Interviewer: What is the target?

Designer: A RelE/StbE family addiction module toxin from Leptotrichia wadei, possibly just one domain of it. The site is mostly loops, with some strand and helix, and mixes lysines and arginines with tyrosines and aliphatic side chains. All structures and binding outcomes here are computed predictions, not measurements.

Interviewer: The target sequence is MKYKVIIREKAEKQLNKLDNSIKLKIMRYIKQNLNETDNPKKFGKALRYNLKGFWRYQVENYRIIAKIEESELFILVVQINKRDKIYI

Our first template, a helical minibinder of 94 residues, is SKKARRRRIVKVIKDIMEDISIWANEMDEDPKAQKQAELNLKHLEKQIKKLGKSKKVKKLKKSFKKAKKAVSDKDPKKTGAVLQKMHNQAEALV

The predicted pose of the binder on its target:
């Protein structure tokens, strides 16, 4: 059984704001490790409590937050952000 | 318009709370995560102050104080619960 990756609009916008070099690395990571995988948990860390069902993946200084929908076999990417993002 | 400005502030508030929630999830295992959650709480406070005064904003500010204490206590479970309550309170503002 293979999972399909879906990237929500907010996460797609976050990805598209990144420099091309890191954007390509993140896209490659998603394609190689998450899309069409039969083991979406292999390289991720499960989040707890209020974030149960969400998983965190890391590419350099960036994190990918995704929800794994096991019954529907898809991975919903909800956030792609630099780990030490500063708000103004 | 005043309503459009409020919606933008609430959107930023929800984004910051999402990030705090993610950092706090690991703060009992990683001191860097607690520090980042605390930094983001400062940014959250600045945004909440932009909302003006109302009974709903007062409830949100009360919950914000509880979130600060839960982060200071390195309590991921309580932090998560308070942030979920704050998300609902922020939704009620728009």
């Amino acid at each position: 059984m293979k999972y399909k990756v879906i990237i929500r609009e907010k996460a797609e916008k976050q990805l598209n704001k990144l420099d091309n070099s890191i954007k390509l690395k993140i896209m490659r990571y998603i394609k190689q490790n998450l899309n069409e995988t039969d083991n979406p948990k292999k390289f991720g860390k499960a989040l707890r409590y209020n974030l149960k069902g969400f998983w965190r993946y890391q590419v350099e200084n960036y994190r990918i937050i995704a929800k794994i929908e096991e019954s529907e076999l898809f991975i919903l990417v909800v956030q792609i952000n630099k780990r030490d993002k500063i708000y103004i | 318009s005043k309503k459009a400005r409020r919606r933008r502030i609430v959107k930023v508030i929800k984004d910051i709370m999402e990030d705090i929630s993610i950092w706090a999830n690991e703060m009992d295992e990683d001191p860097k995560a607690q520090k980042q959650a605390e930094l983001n709480l400062k940014h959250l406070e600045k945004q909440i102050k932009k909302l003006g005064k109302s009974k709903k904003v007062k409830k949100l500010k009360k919950s914000f104080k509880k979130a600060k204490k839960a982060v200071s206590d390195k309590d991921p479970k309580k932090t998560g619960a308070v942030l979920q309550k704050m998300h609902n309170q922020a939704e009620a503002l728009v």

What happens with N25D and E26Y?

Designer: Binder Asn25 rests against target Leu47, Arg48 and Leu51, with backbone hydrogen bonds to Arg48. Binder Glu26 forms salt bridges with target Lys45 and Arg56. The modelled interface deteriorates sharply. Asp25 loses Leu51, while Tyr26 lies against target Leu47, Arg56 and Arg63 without those salt bridges. Lost charge pairing is a plausible cause, though either swap could contribute.

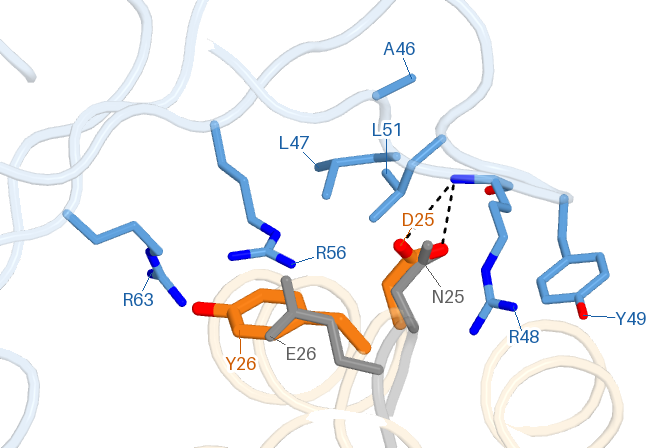
N25D and E26Y near target Leu47, Arg48, Arg56 and Arg63, with old side chains gray, new ones orange and target residues blue. Dashes in these pictures mark polar contacts in a single prediction; a bond that most other predictions lack is treated as absent in the text.

Interviewer: What about I16M with H43W?

Designer: Binder Ile16 and His43 both contact target Tyr87, and the histidine hydrogen-bonds to its backbone. Predicted affinity is about the same, so the template stays. Met16 keeps Tyr87, and Trp43 spreads across target Ile86, Tyr87 and Ile88 without the hydrogen bond. The extra packing may only offset what is lost.

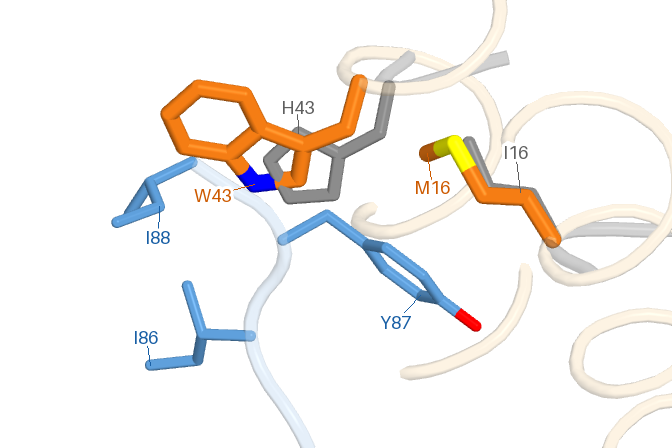
H43W and I16M beside target Ile86, Tyr87 and Ile88.

Interviewer: And K77R alone?

Designer: Lys77, on the binder's fourth helix, leans on target Tyr49. The variant performs much like the template in silico and is set aside. Arginine makes the same contact, presumably because either long side chain can lie along the ring.

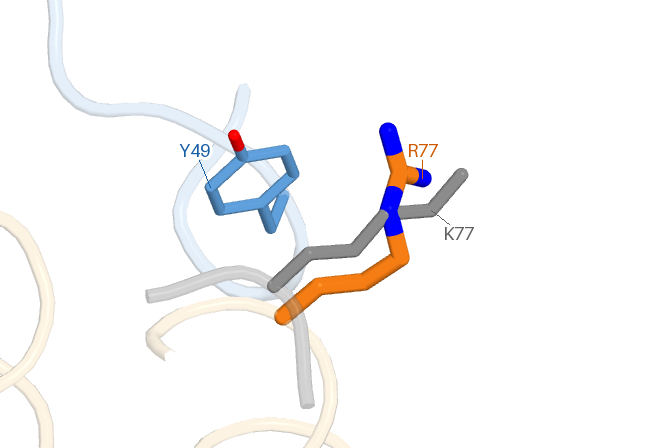
K77R beside target Tyr49.

Interviewer: How do I22K and E29Q fare?

Designer: Binder Ile22 sits against target Arg63 and Ile65, and binder Glu29 pairs with target Lys45. These swaps are predicted to destabilize the complex severely, leaving no reliable binding arrangement. Lysine would bring positive charge to a partly nonpolar spot beside an arginine, while glutamine gives up a salt bridge. Either might be responsible.

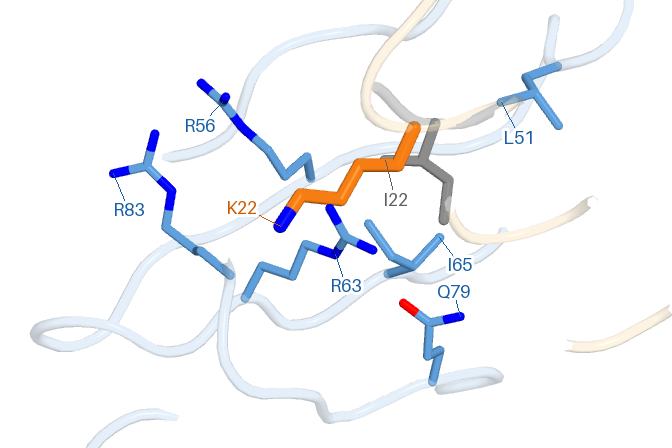
I22K laid onto the template's pose, near target Arg56, Arg63 and Ile65.

Interviewer: What do N40L and Q47R do?

Designer: Both are on the binder's second helix, where Asn40 touches target Tyr87 and Gln47 only grazes target Ile88. The modelled interface improves, and this variant becomes the template. Leu40 packs against Tyr87, and Arg47 hydrogen-bonds to the Ile88 backbone. Leucine probably suits the aromatic ring and arginine offers longer reach, but their contributions can't be separated.

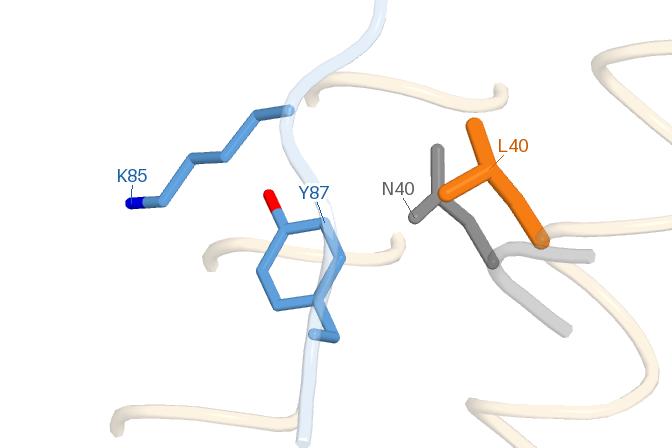
N40L near target Lys85 and Tyr87.

Interviewer: Then V12I with H43R?

Designer: Binder Val12 brushes target Tyr87, and binder His43 rests on it. Predicted affinity hardly moves, and neither swap is kept. Ile12 has no consistent partner, while Arg43 keeps Tyr87 and hydrogen-bonds to the target's Ile88 backbone. Binder Asp15, Ile16 and Asp19 lose contacts with Tyr87, so gains and losses may cancel.

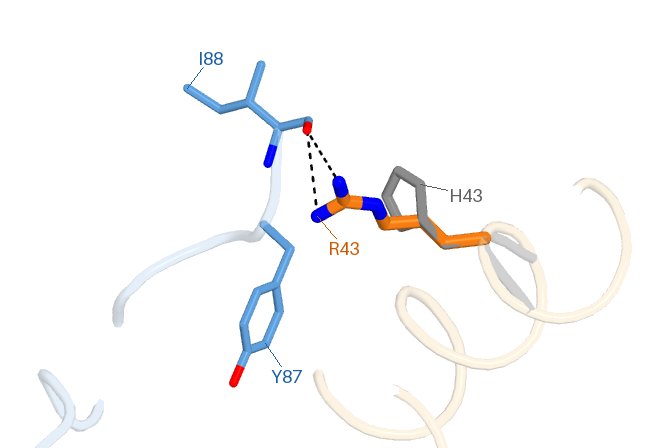
H43R near target Tyr87 and Ile88, with the old binder laid onto the new pose.

Interviewer: How about D15V and K77Y?

Designer: Binder Asp15 makes a salt bridge with target Lys10 and a backbone hydrogen bond to target Tyr87, while binder Lys77 lies on target Tyr49. This variant underperforms in silico. Val15 merely packs against Tyr87, and Tyr77 keeps Tyr49. The missing salt bridge is a likely cost, although the tyrosine may share the blame.

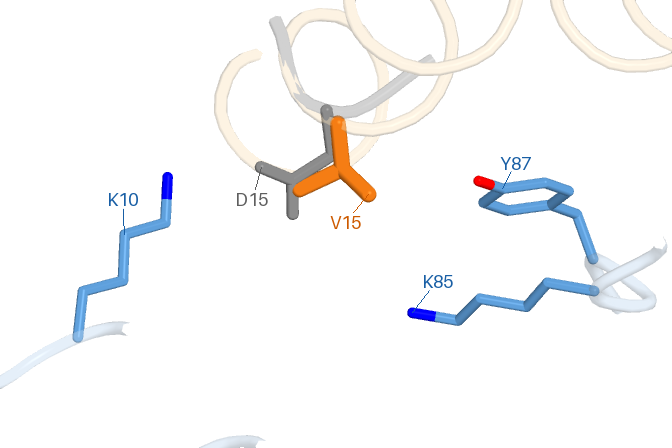
D15V near target Lys10, Lys85 and Tyr87.

Interviewer: What comes of R47K and E91D?

Designer: Binder Arg47 hydrogen-bonds to the backbone of target Ile88, and binder Glu91 has no lasting target contact. The modelled interface is essentially unchanged, so the template stands. Lys47 makes the same bond and Asp91 still has no steady partner. Either long, basic donor seems adequate at binder position 47.

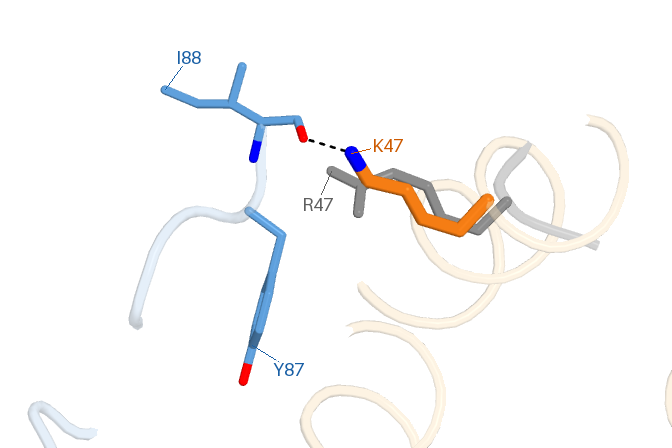
R47K beside target Tyr87 and Ile88.

Interviewer: And D15I with D19N?

Designer: Binder Asp15 engages target Lys10 and Tyr87, while binder Asp19 packs against and hydrogen-bonds to Tyr87. Predicted affinity decreases steeply. Ile15 touches target Ile88 instead, and Asn19 hydrogen-bonds to target Gln79 and the Tyr87 backbone. Binder Ile16 and Leu40 lose Tyr87, and binder Arg47 loses its bond to Ile88. Removing these acids from a basic surface may unsettle the surrounding fit.

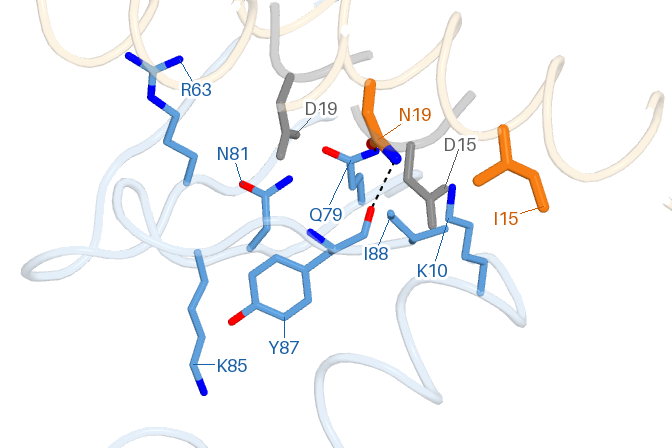
D19N and D15I near target Lys10, Arg63, Gln79, Tyr87 and Ile88.

Interviewer: What about E26M and K77F?

Designer: Binder Glu26 bridges to target Lys45 and Arg56, and binder Lys77 contacts target Tyr49. The variant underperforms badly in silico, with no trustworthy placement on the target. Methionine cannot replace the glutamate's charge, which is a likely explanation, but the phenylalanine's effect isn't isolated.

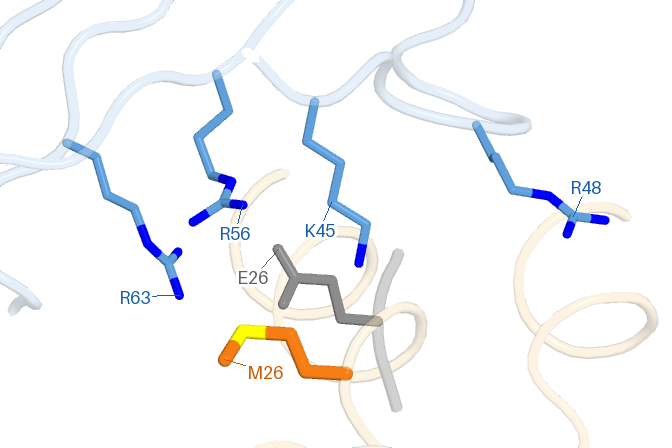
E26M near target Lys45, Arg48, Arg56 and Arg63.

Interviewer: And E26Q with R47H?

Designer: Binder Glu26 has those same salt bridges, and binder Arg47 reaches the target's Ile88 backbone. The pair is predicted to destabilize the complex greatly, and how it would dock is uncertain. Glutamine keeps glutamate's shape without its charge, and histidine may be too short to reach Ile88. Tyrosine, methionine and glutamine at binder position 26 all accompany large predicted losses, suggesting that the charge matters, though each comes with another swap.

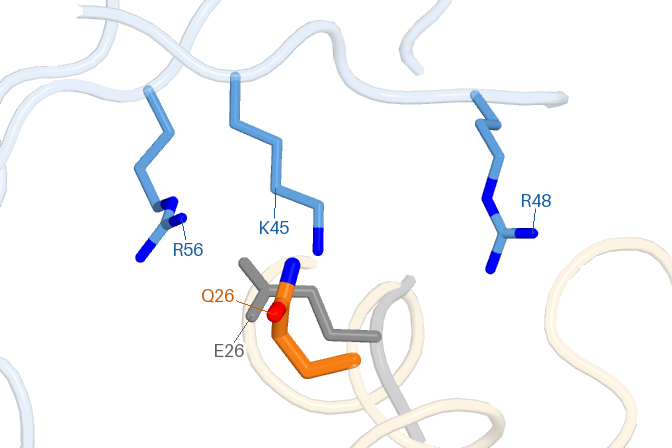
E26Q laid onto the template's pose, near target Lys45, Arg48 and Arg56.

Interviewer: What happens with I16A and P76K?

Designer: Binder Ile16 packs against target Tyr87, and binder Pro76 against target Tyr49. The modelled interface deteriorates drastically, and no dependable pose emerges. Alanine would offer Tyr87 less surface. Lysine would add positive charge near target Arg48 and remove a proline that may help shape the helix. Either swap could account for the loss.

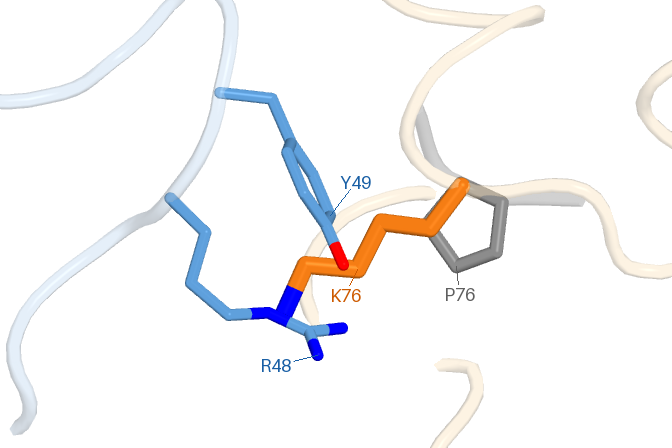
P76K laid onto the template's pose, beside target Arg48 and Tyr49.

Interviewer: How does H43F do by itself?

Designer: Binder His43 rests on target Tyr87. With phenylalanine there, predicted affinity increases, and the swap joins the template. Phe43 covers target Ile86 as well as Tyr87, so a nonpolar ring seems to suit this patch. Tryptophan also reaches Ile86 with no net gain, but it comes with I16M on an earlier template, so size alone may not explain the difference.

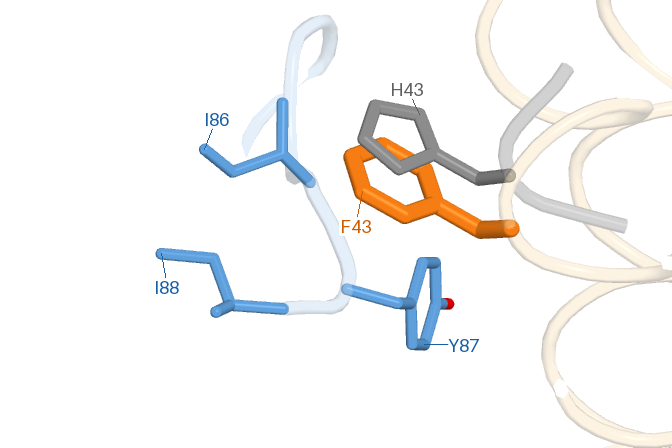
H43F beside target Ile86, Tyr87 and Ile88.

Interviewer: What about N25T and D28E?

Designer: Binder Asn25 nestles against target Leu47 and Arg48, with backbone hydrogen bonds to the latter, and binder Asp28 forms a salt bridge with that arginine. Predicted affinity decreases dramatically, and the binder finds no convincing position. Threonine is branched and glutamate is longer than aspartate, so either might disturb a close fit to this loop.

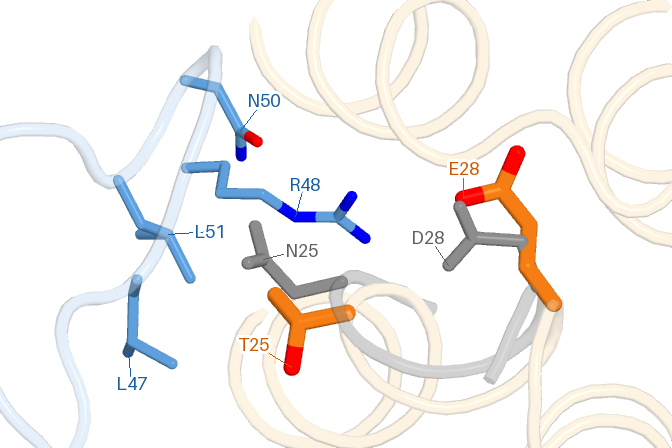
N25T and D28E laid onto the template's pose, near target Leu47, Arg48, Asn50 and Leu51.

Interviewer: And L40V with G80T?

Designer: Binder Leu40 lies against target Tyr87, while binder Gly80 scarcely meets target Asn50. In silico, this variant underperforms by a wide margin. Val40 still touches Tyr87, Thr80 packs against Asn50, and contacts appear elsewhere, so the contacts don't explain the drop. Both new residues branch close to the backbone, which helices can tolerate poorly.

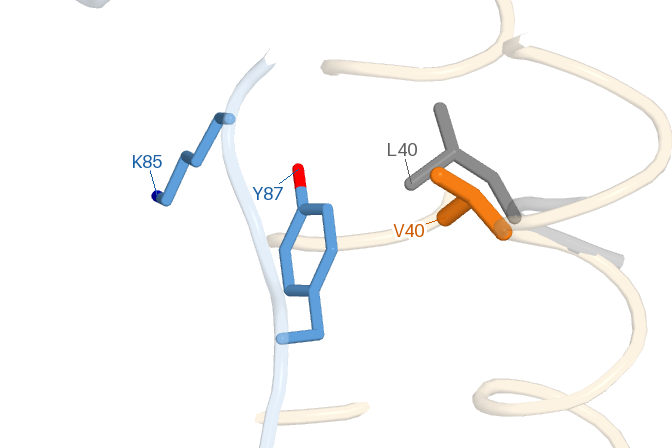
L40V near target Lys85 and Tyr87.

Interviewer: What do W23Q and K77R do together?

Designer: Binder Trp23 packs against target Arg63 and Arg83 and hydrogen-bonds to the Arg83 backbone. Binder Lys77 sits on target Tyr49. The swaps are predicted to stabilize the complex, and both are kept. Gln23 retains the hydrogen bond without the packing, and Arg77 stays on Tyr49. Binder Asp19 regains a salt bridge with Arg63, and binder Gln36 contacts target Asp84 and the Lys85 backbone. Since K77R alone makes little difference on the starting template, W23Q is the likelier contributor, perhaps by giving neighbouring side chains room.

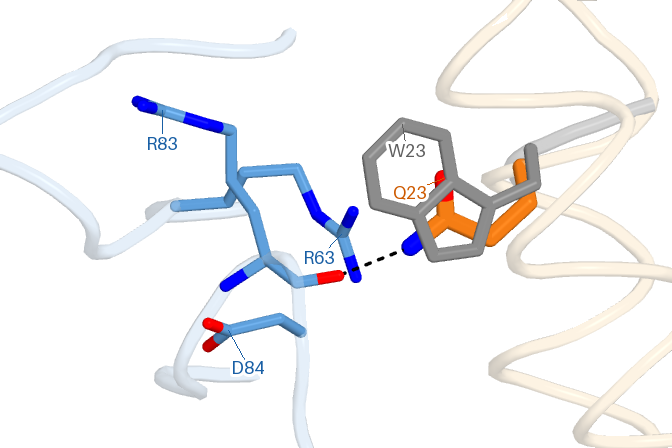
W23Q near target Arg63, Arg83 and Asp84.

Interviewer: Which design comes out best overall?

Designer: That last variant, carrying W23Q, N40L, H43F, Q47R and K77R. It far outperforms the starting design in silico, and its interface is predicted with confidence.

Its sequence is SKKARRRRIVKVIKDIMEDISIQANEMDEDPKAQKQAELLLKFLEKRIKKLGKSKKVKKLKKSFKKAKKAVSDKDPRKTGAVLQKMHNQAEALV

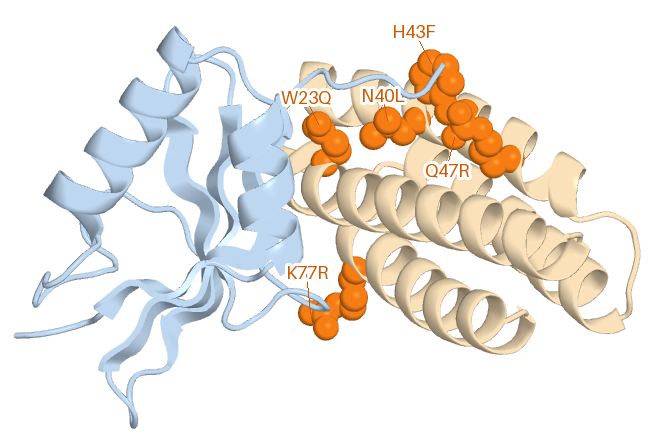
The whole final complex, with the target pale blue, the binder pale orange and side chains that differ from the start as orange spheres.

Interviewer: So what does this target want from a binder?

Designer: The predictions favor an acidic first helix facing the target's basic residues. Binder Asp15 pairs with target Lys10, Glu18 with Arg8 and Lys10, Asp19 with Arg63, Glu26 with Lys45 and Arg56, Asp28 with Arg48, and Glu29 with Lys45. Among these acids, the models favor keeping nonpolar Ile22 against target Ile65, Asn25 against the target's Arg48 loop, and a modest hydrogen-bonding side chain such as Gln23 by the backbone of target Arg83.

Around target Ile86, Tyr87 and Ile88, they favor hydrophobic packing from binder Ile16, Leu40 and Phe43, the last being the only gain isolated by a single swap. Arginine or lysine serves at binder position 47, reaching the Ile88 backbone, and at 77, covering target Tyr49 alongside binder Pro76.

Although the evidence comes from paired swaps, the predictions argue against neutralizing the binder's interface acids, putting lysine at 22 or 76, shrinking 16 or 40, or altering the fit of 25 and 28 to the target's Arg48 loop.